# Side-chain swaps in a minibinder against a DUF4276 family protein

The target was a DUF4276 family protein from Chlorobiales.

Target sequence: MRRKRLFIWVEGHDDILFFNKIIRPIFRRRYDVVEVRQYAQMKKHKLEKLLLSLEELQADCLVVADIDFHPCVTSKKQYLSYRFPSVPPEKFVVVIQEIESWYLAGLTANRSKTLGVAPVRSTNQITKEIFIELKPRNHTKLGFMLEILKRYSIHTATQRNGSFKYFMNKHLLWSKDDHVTAG

Starting binder sequence: DEDARLVAEAEKAIDAGDAKRLFELAAKIKDEKKIKKIHKRLKEVGWKRNPNFANSEDGYPRWVPPQ

Predicted structure:
Amino acid sequence: MRRKRLFIWVEGHDDILFFNKIIRPIFRRRYDVVEVRQYAQMKKHKLEKLLLSLEELQADCLVVADIDFHPCVTSKKQYLSYRFPSVPPEKFVVVIQEIESWYLAGLTANRSKTLGVAPVRSTNQITKEIFIELKPRNHTKLGFMLEILKRYSIHTATQRNGSFKYFMNKHLLWSKDDHVTAG
Amino acid sequence: DEDARLVAEAEKAIDAGDAKRLFELAAKIKDEKKIKKIHKRLKEVGWKRNPNFANSEDGYPRWVPPQ
Repeated sequence: MRRKRLFIWVEGHDDILFFNKIIRPIFRRRYDVVEVRQYAQMKKHKLEKLLLSLEELQADCLVVADIDFHPCVTSKKQYLSYRFPSVPPEKFVVVIQEIESWYLAGLTANRSKTLGVAPVRSTNQITKEIFIELKPRNHTKLGFMLEILKRYSIHTATQRNGSFKYFMNKHLLWSKDDHVTAG
Repeated sequence: DEDARLVAEAEKAIDAGDAKRLFELAAKIKDEKKIKKIHKRLKEVGWKRNPNFANSEDGYPRWVPPQ
């Protein structure tokens, strides 16, 4: 039986922490190997060479990026296609607004109170700057992020962030449906 | 420079409130610094964030023109 491999390419360290703790365990149900790797400081030619070698290994990939300044998801995906020409557009994951939005999305109202954080109903508009404003003063940013990850509710996150819900439905709930038809 | 031409057309679309044209042009721009320039122009003209911009569906507008 062929080993199934998935490489999830993310921009930075905060993305690495989130994906390793929250997302990787879910993909491990479908894949024998799941690796989360950072692309932010890689030279374009080196990254492209790695992506081509993954094709030869028959490995799947996802490339995760923030919406940044783009006026729609289509615009962001076209930019990503230029930067990662070996990656099919359906493998791009666009975070709205930034990974901090996905972190906060997983805090239930009760767990927000435990951390001393005002609960939010939606994180679709949360920026990195707003995340820092919401952070309790007795925590570093990293410390706060780690406490969120310990208390993270995936169900709550799908209710509070639309891009996280879309990601889960497209890439993870689809694989759950595959179990029904795999027989 | 094709990106410079696309930025000029995008700025005209911004000034005209033509969201469809803007999104078509922006999707063709490869230089991230030029995308940032378009974003600055949107703010200067008074385009607003679409409060319903909540998911990763293709084509859903992030910005709406001023009234």

Nothing was measured at the bench; every structure and every effect on binding was a model's prediction.

## Variant 1: positions 35 and 54

The starting binder served as the first template, meaning the best design so far. It received two swaps, I to S at position 35 and A to E at position 54. I35, in helix 3, had rested against target F69 and H70. Loop residue A54 had touched target N124 and formed backbone hydrogen bonds with G162 and S163.

The variant's affinity was estimated to be lower than the template's. It could not be placed reliably on the target. Serine may have removed useful nonpolar surface, or glutamate may have crowded the loop.

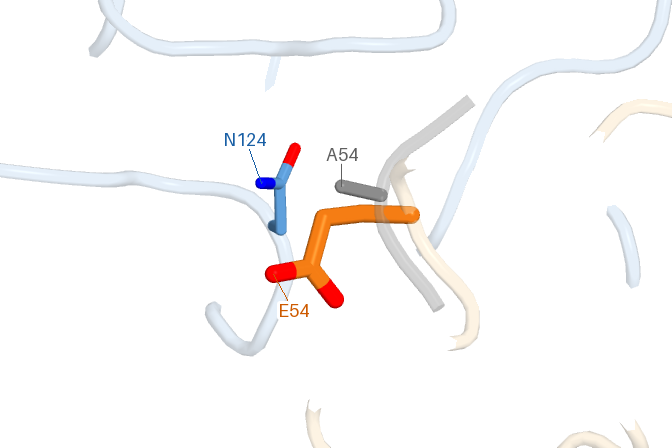
The A to E swap at position 54 near target N124, with the old side chain gray, the new one orange and the target blue. Throughout, dashed lines are the polar contacts of just the one model drawn; the description keeps to bonds found in a majority of the models.

## Variant 2: positions 30 and 58

Two loop residues changed, K to Y at position 30 and D to V at position 58. K30 had leaned on target Y82, and D58 had formed a salt bridge with target K77.

The predicted change in binding was a decrease. No dependable bound arrangement emerged. Valine could not have kept the salt bridge, a plausible cost, but neither swap was tested alone.

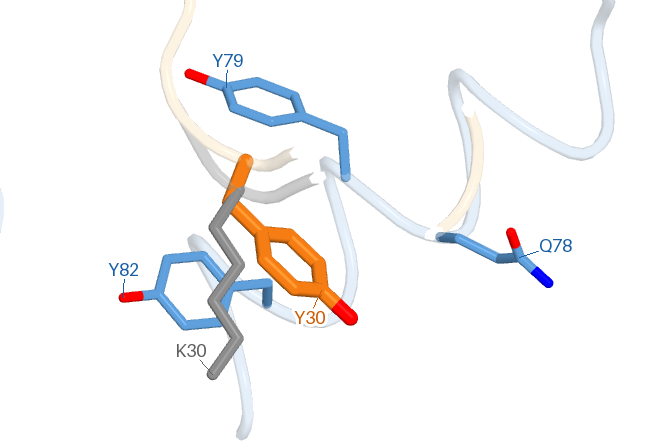
The K to Y swap at position 30, with target Q78, Y79 and Y82.

## Variant 3: position 32

The swap was E to R at position 32, in helix 3. E32 had touched target Y79 and lain near the similarly charged D68.

Judged against the template, the swap diminished predicted binding, and the binder's placement became uncertain. Reversing the charge might have relieved a repulsion, but target K76 and R83 were also nearby and may have suited an acidic neighbor better.

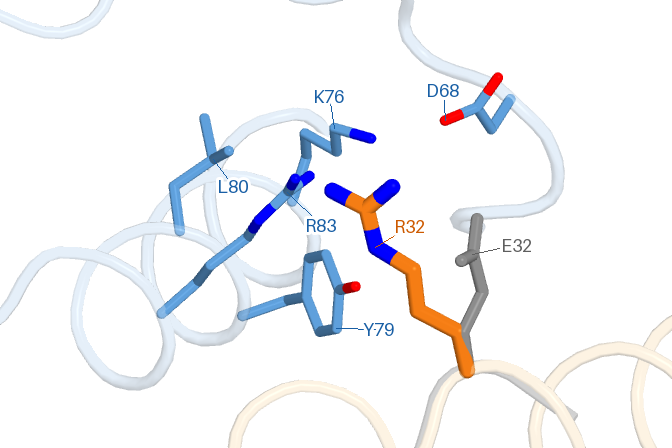
The E to R swap at position 32, overlaid on the template's pose, with target D68, K76, Y79, L80 and R83.

## Variant 4: position 61

The swap was P to L at position 61, in the binder's long C-terminal loop. P61 had only grazed target P71.

The model indicated a stronger interface, and this variant became the template. L61 settled against target P71. Elsewhere, binder E57 gained a salt bridge to target K77, while binder F23 lost contact with target P71. Leucine's longer reach probably buried more nonpolar surface.

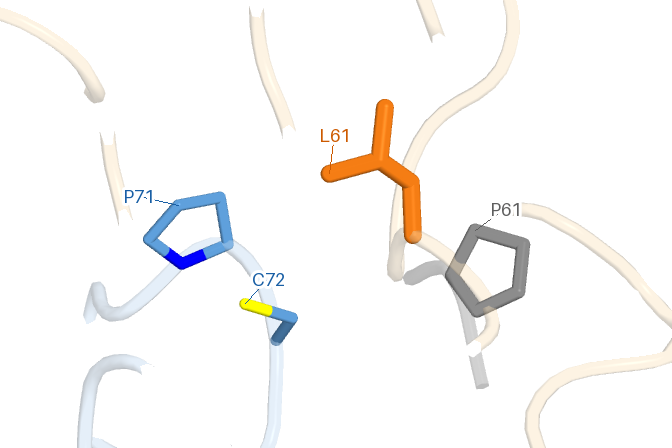
The P to L swap at position 61, with target P71 and C72.

## Variant 5: positions 35 and 57

This variant combined I to L at position 35 with E to R at position 57. I35 had contacted target F69 and H70. Loop residue E57 had paired with target K77, and had both touched and hydrogen-bonded to Y166.

Taken together, the swaps appeared to disfavor modelled binding. L35 kept target H70 but lost F69, and R57 lay against target Y166 without the hydrogen bond or salt bridge. Either poorer helix packing or a positive charge near target K77 could have been responsible.

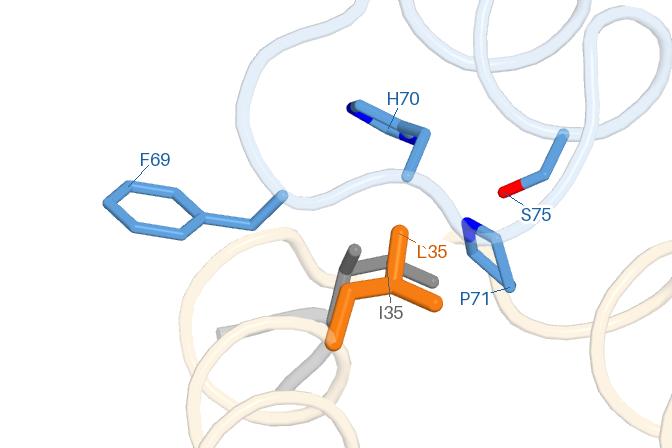
The I to L swap at position 35, with target F69, H70, P71 and S75.

## Variant 6: positions 54 and 62

The swaps were A to E at position 54 and R to Y at position 62, both in the long loop. A54 had shared a backbone hydrogen bond with target S163. R62 had lain against target I67 and P71, hydrogen-bonding to Q97 and to the backbone of D68, H70 and P71.

Estimated affinity fell below the template's. The binder shifted, E54 merely brushed target G162, and binder L61 lost target P71. Y62 touched target I67, P71 and I96 and still bonded to Q97, but no longer to the backbone. That loss was a likely cause, although E54 may have contributed.

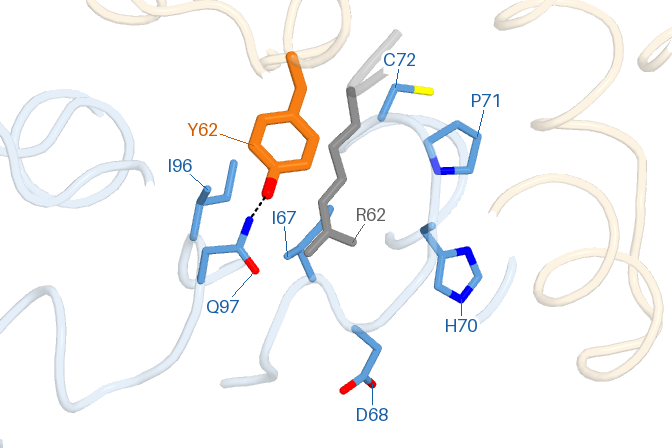
The R to Y swap at position 62, with target I67, D68, H70, P71, C72, I96 and Q97.

## Variant 7: positions 26 and 62

A to L at position 26, in helix 2, accompanied R to D at position 62. A26 had touched target P71 and hydrogen-bonded through its backbone to S75. R62 had engaged target I67, D68, H70, P71 and Q97.

The computed result was a large decrease in binding, with no trustworthy structure for the complex. Aspartate's short side chain could not have donated hydrogen bonds to backbone carbonyls as arginine's could, and leucine may also have crowded the helix contact.

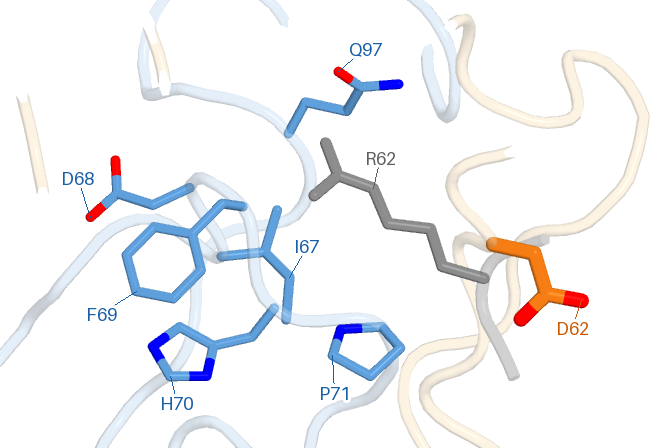
The R to D swap at position 62, with target I67, D68, F69, H70, P71 and Q97.

## Variant 8: positions 30 and 36

The swaps were K to V at position 30 and K to F at position 36. In this template, K30 had only skimmed target Q78, Y79 and Y82, while K36, in helix 3, had met target F69.

Compared with the template, the pair conferred improved predicted binding, and both swaps were carried forward. V30 nestled against target Q78 and Y82, and F36 against target F69. Binder R49 reached target Q125, while binder E57 lost its salt bridge. Nonpolar side chains probably suited these aromatic surfaces better than lysines, although each swap's share was unknown.

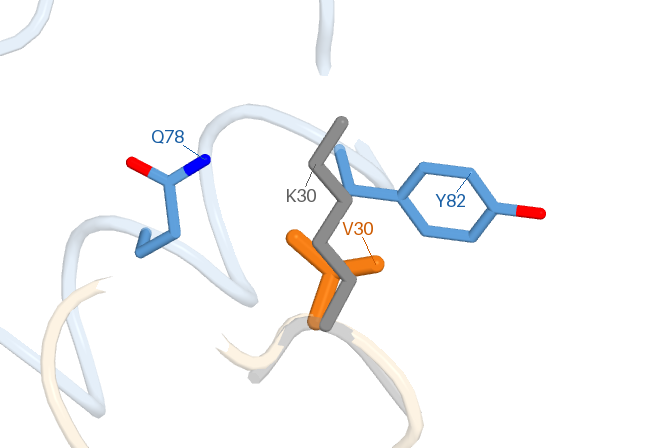
The K to V swap at position 30, with target Q78 and Y82.

## Variant 9: position 61

The swap was L to I at position 61, where leucine had rested on target P71.

According to the model, the interface weakened greatly. I61 scarcely reached target P71 and C72, and the loop's contacts were redistributed: binder F53, for example, traded target V73 for G162 and S163, and binder A54 lost its hydrogen bond to target S163. Branching next to the backbone may have distorted the loop, suggesting that shape mattered as well as hydrophobicity.

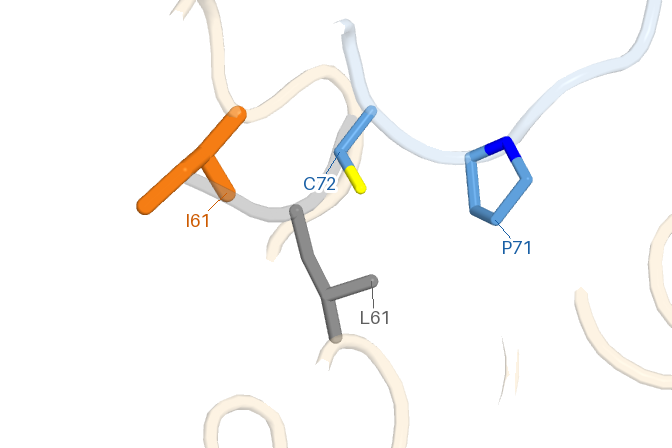
The L to I swap at position 61, with target P71 and C72.

## Variant 10: position 62

Here R to Y at position 62 was made alone. R62 had touched target I67 and P71 and bonded to Q97 and the backbone of D68, H70 and P71.

On its own, the swap appeared to strongly disfavor predicted binding. The binder moved on the target. Y62 contacted target I67, P71, I96 and Q97 and retained the Q97 hydrogen bond, but ring packing seemingly could not replace the bonds to the backbone.

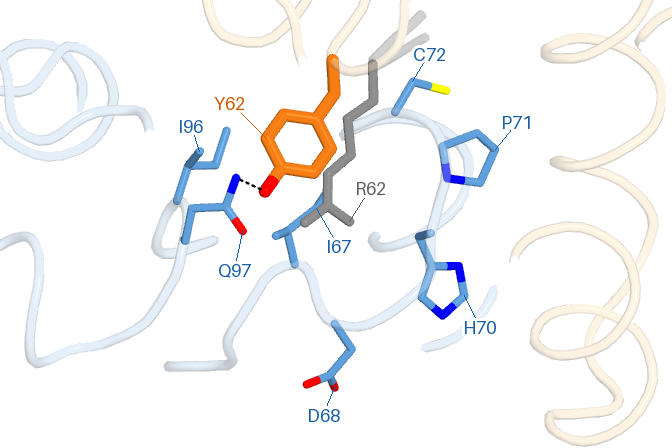
The R to Y swap at position 62, with target I67, D68, H70, P71, C72, I96 and Q97.

## Variant 11: positions 34 and 43

Helix 3 received K to E at position 34 and K to L at position 43. Neither lysine had made lasting contact with the target.

The variant's affinity was estimated to be higher, and it became the template. Neither new residue engaged the target consistently, and binder R49 lost target Q125, so the contacts did not explain the gain. Reduced positive charge or a steadier helix were possibilities.

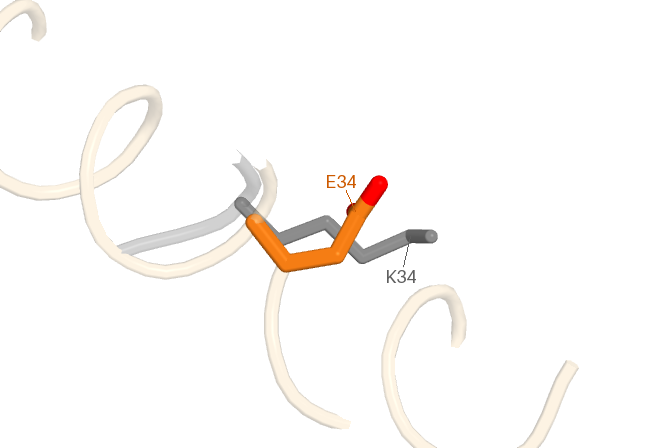
The K to E swap at position 34, with no target residue near enough to be drawn.

## Variant 12: position 60

The swap was Y to E at position 60, a loop site in faint contact with target P71 and C72.

Predicted binding was essentially unchanged, and the template was retained. E60 remained just as peripheral, while binder E57 gained contact with target Y166. Tolerance of so different a residue suggested that this side chain contributed little.

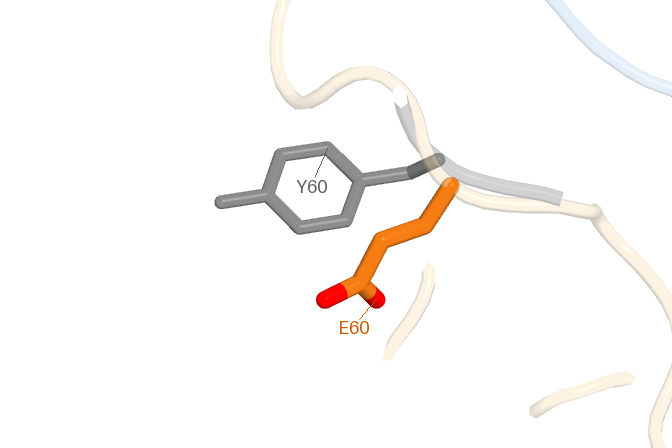
The Y to E swap at position 60, with no target residue near enough to be drawn.

## Variant 13: position 51

The swap was P to R at position 51, in the long loop. P51 had lightly brushed target Q125.

Relative to the template, predicted binding was greatly diminished, and the binder had no well-defined placement. So faint a contact hardly explained the loss. Proline's restricted backbone may have helped shape the loop, or the added charge may have been unfavorable.

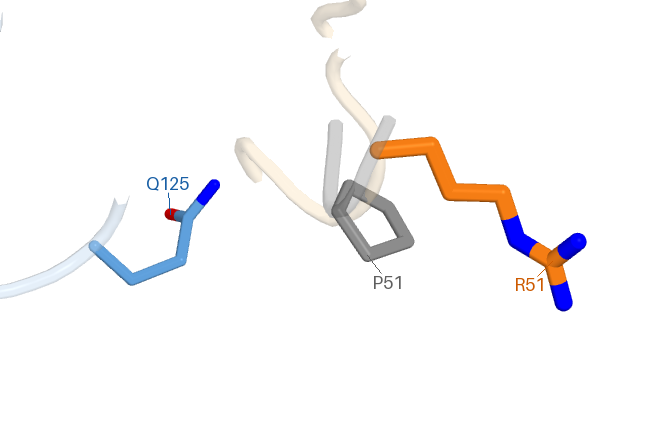
The P to R swap at position 51, overlaid on the template's pose, with target Q125.

## Variant 14: position 23

The swap was F to S at position 23, in helix 2. The ring had covered target C72 and T74.

The model reported a much weaker interface. S23 kept only a glancing contact with target C72. The small polar side chain probably left exposed the surface that phenylalanine had buried.

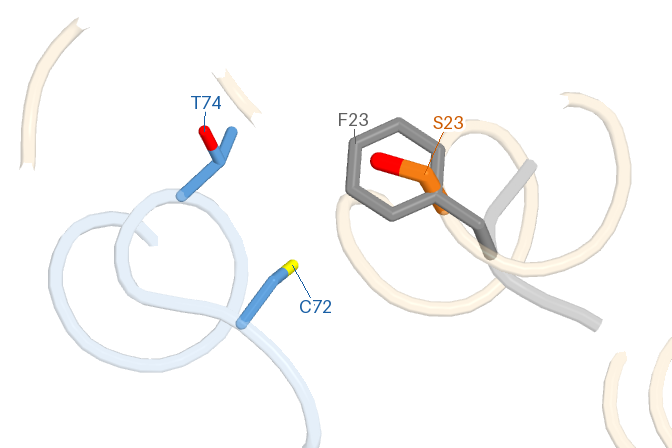
The F to S swap at position 23, with target C72 and T74.

## Variant 15: position 62

The swap was R to F at position 62. Arginine had lain along target I67 and P71, with hydrogen bonds to D68, H70, P71 and Q97.

By itself, the swap appeared highly unfavorable for computed binding. The binder was displaced, and F62 touched target I67 and I96 without hydrogen bonds. Binder F23 lost target T74, and binder V30 lost target Q78, although other contacts formed. As with tyrosine and aspartate, the likely deficit was arginine's bonding to the target backbone.

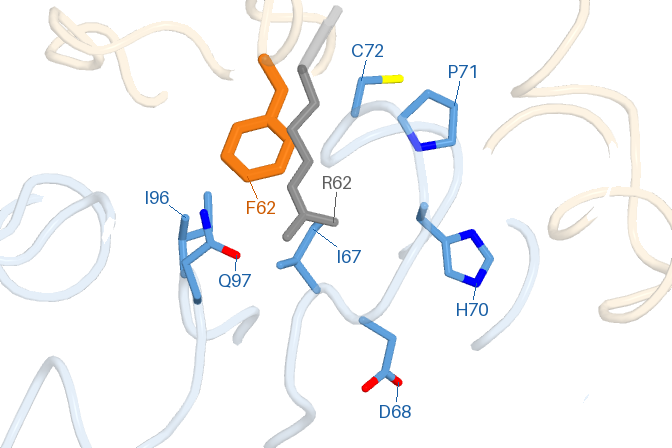
The R to F swap at position 62, with target I67, D68, H70, P71, C72, I96 and Q97.

## Variant 16: positions 39 and 53

H to M at position 39 was paired with F to L at position 53. H39, in helix 3, had contacted target F69, and loop residue F53 had rested against target I67 and I96.

Affinity was estimated to be far below the template's, and the bound geometry was unresolved. Both swaps removed a flat ring that may have fitted the target closely, but their effects could not be separated.

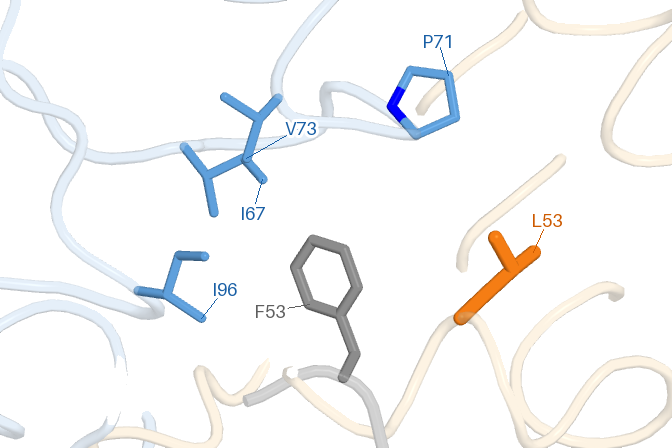
The F to L swap at position 53, overlaid on the template's pose, with target I67, P71, V73 and I96.

## Variant 17: position 53

The swap was F to Y at position 53, where phenylalanine had touched target I67 and I96.

The predicted change in binding was an increase, and the swap was kept. Y53 lay against target C72, V73 and I96 and hydrogen-bonded to the V73 backbone, while binder L61 gained target C72. Tyrosine probably preserved aromatic packing while adding a polar anchor through its hydroxyl.

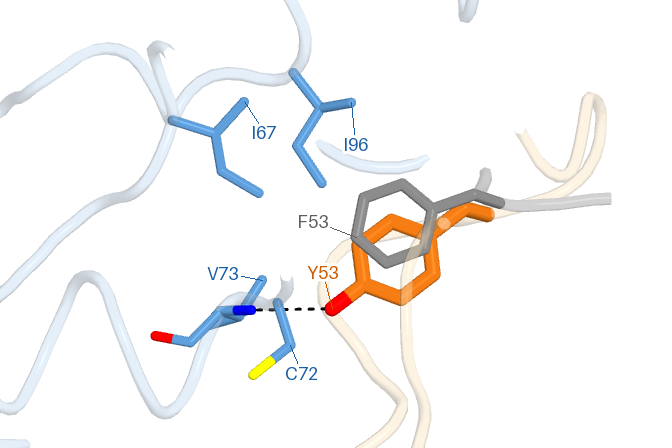
The F to Y swap at position 53, with target I67, C72, V73 and I96.

## The final design

Variant 17 was the best overall, with predicted binding far better than at the start. It carried K to V at position 30, K to E at 34, K to F at 36, K to L at 43, F to Y at 53 and P to L at 61.

Final binder sequence: DEDARLVAEAEKAIDAGDAKRLFELAAKIVDEKEIFKIHKRLLEVGWKRNPNYANSEDGYLRWVPPQ

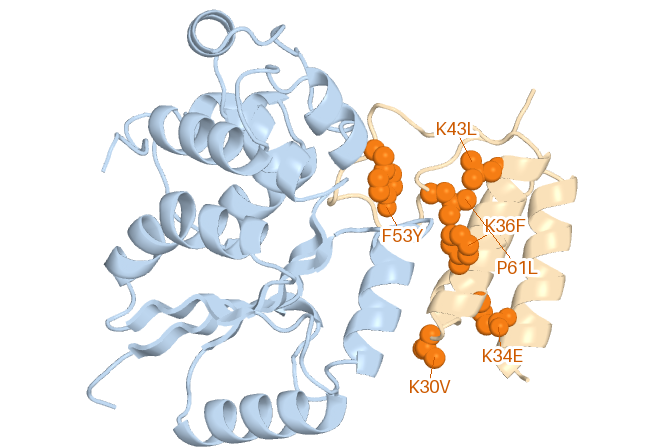
The final complex, with the target pale blue, the binder pale orange and side chains that differ from the start as orange spheres.

## What the predictions favored

The predictions favored nonpolar packing around target residues I67 to T74, combined with hydrogen bonds to that segment's backbone. In the binder's long loop, this meant arginine at 62 for backbone bonding, tyrosine at 53 for a ring and a hydroxyl, and leucine at 61 against target P71 and C72.

Elsewhere on the binder, the bulky F23 covered target C72 and T74, and I35, F36 and H39 gathered around target F69. Binder V30 met target Q78 and Y82. The evidence for positions 30, 35, 36 and 39 came only from paired swaps. Glutamate was preferred over arginine at 32, and formed a salt bridge with target K76 in the final complex. Binder E34 and L43 helped jointly without lasting target contact, and position 60 tolerated glutamate.

The clearest changes to avoid, by these predictions, were an aromatic ring in place of binder R62, serine at 23, isoleucine at 61, and arginine at 32 or 51.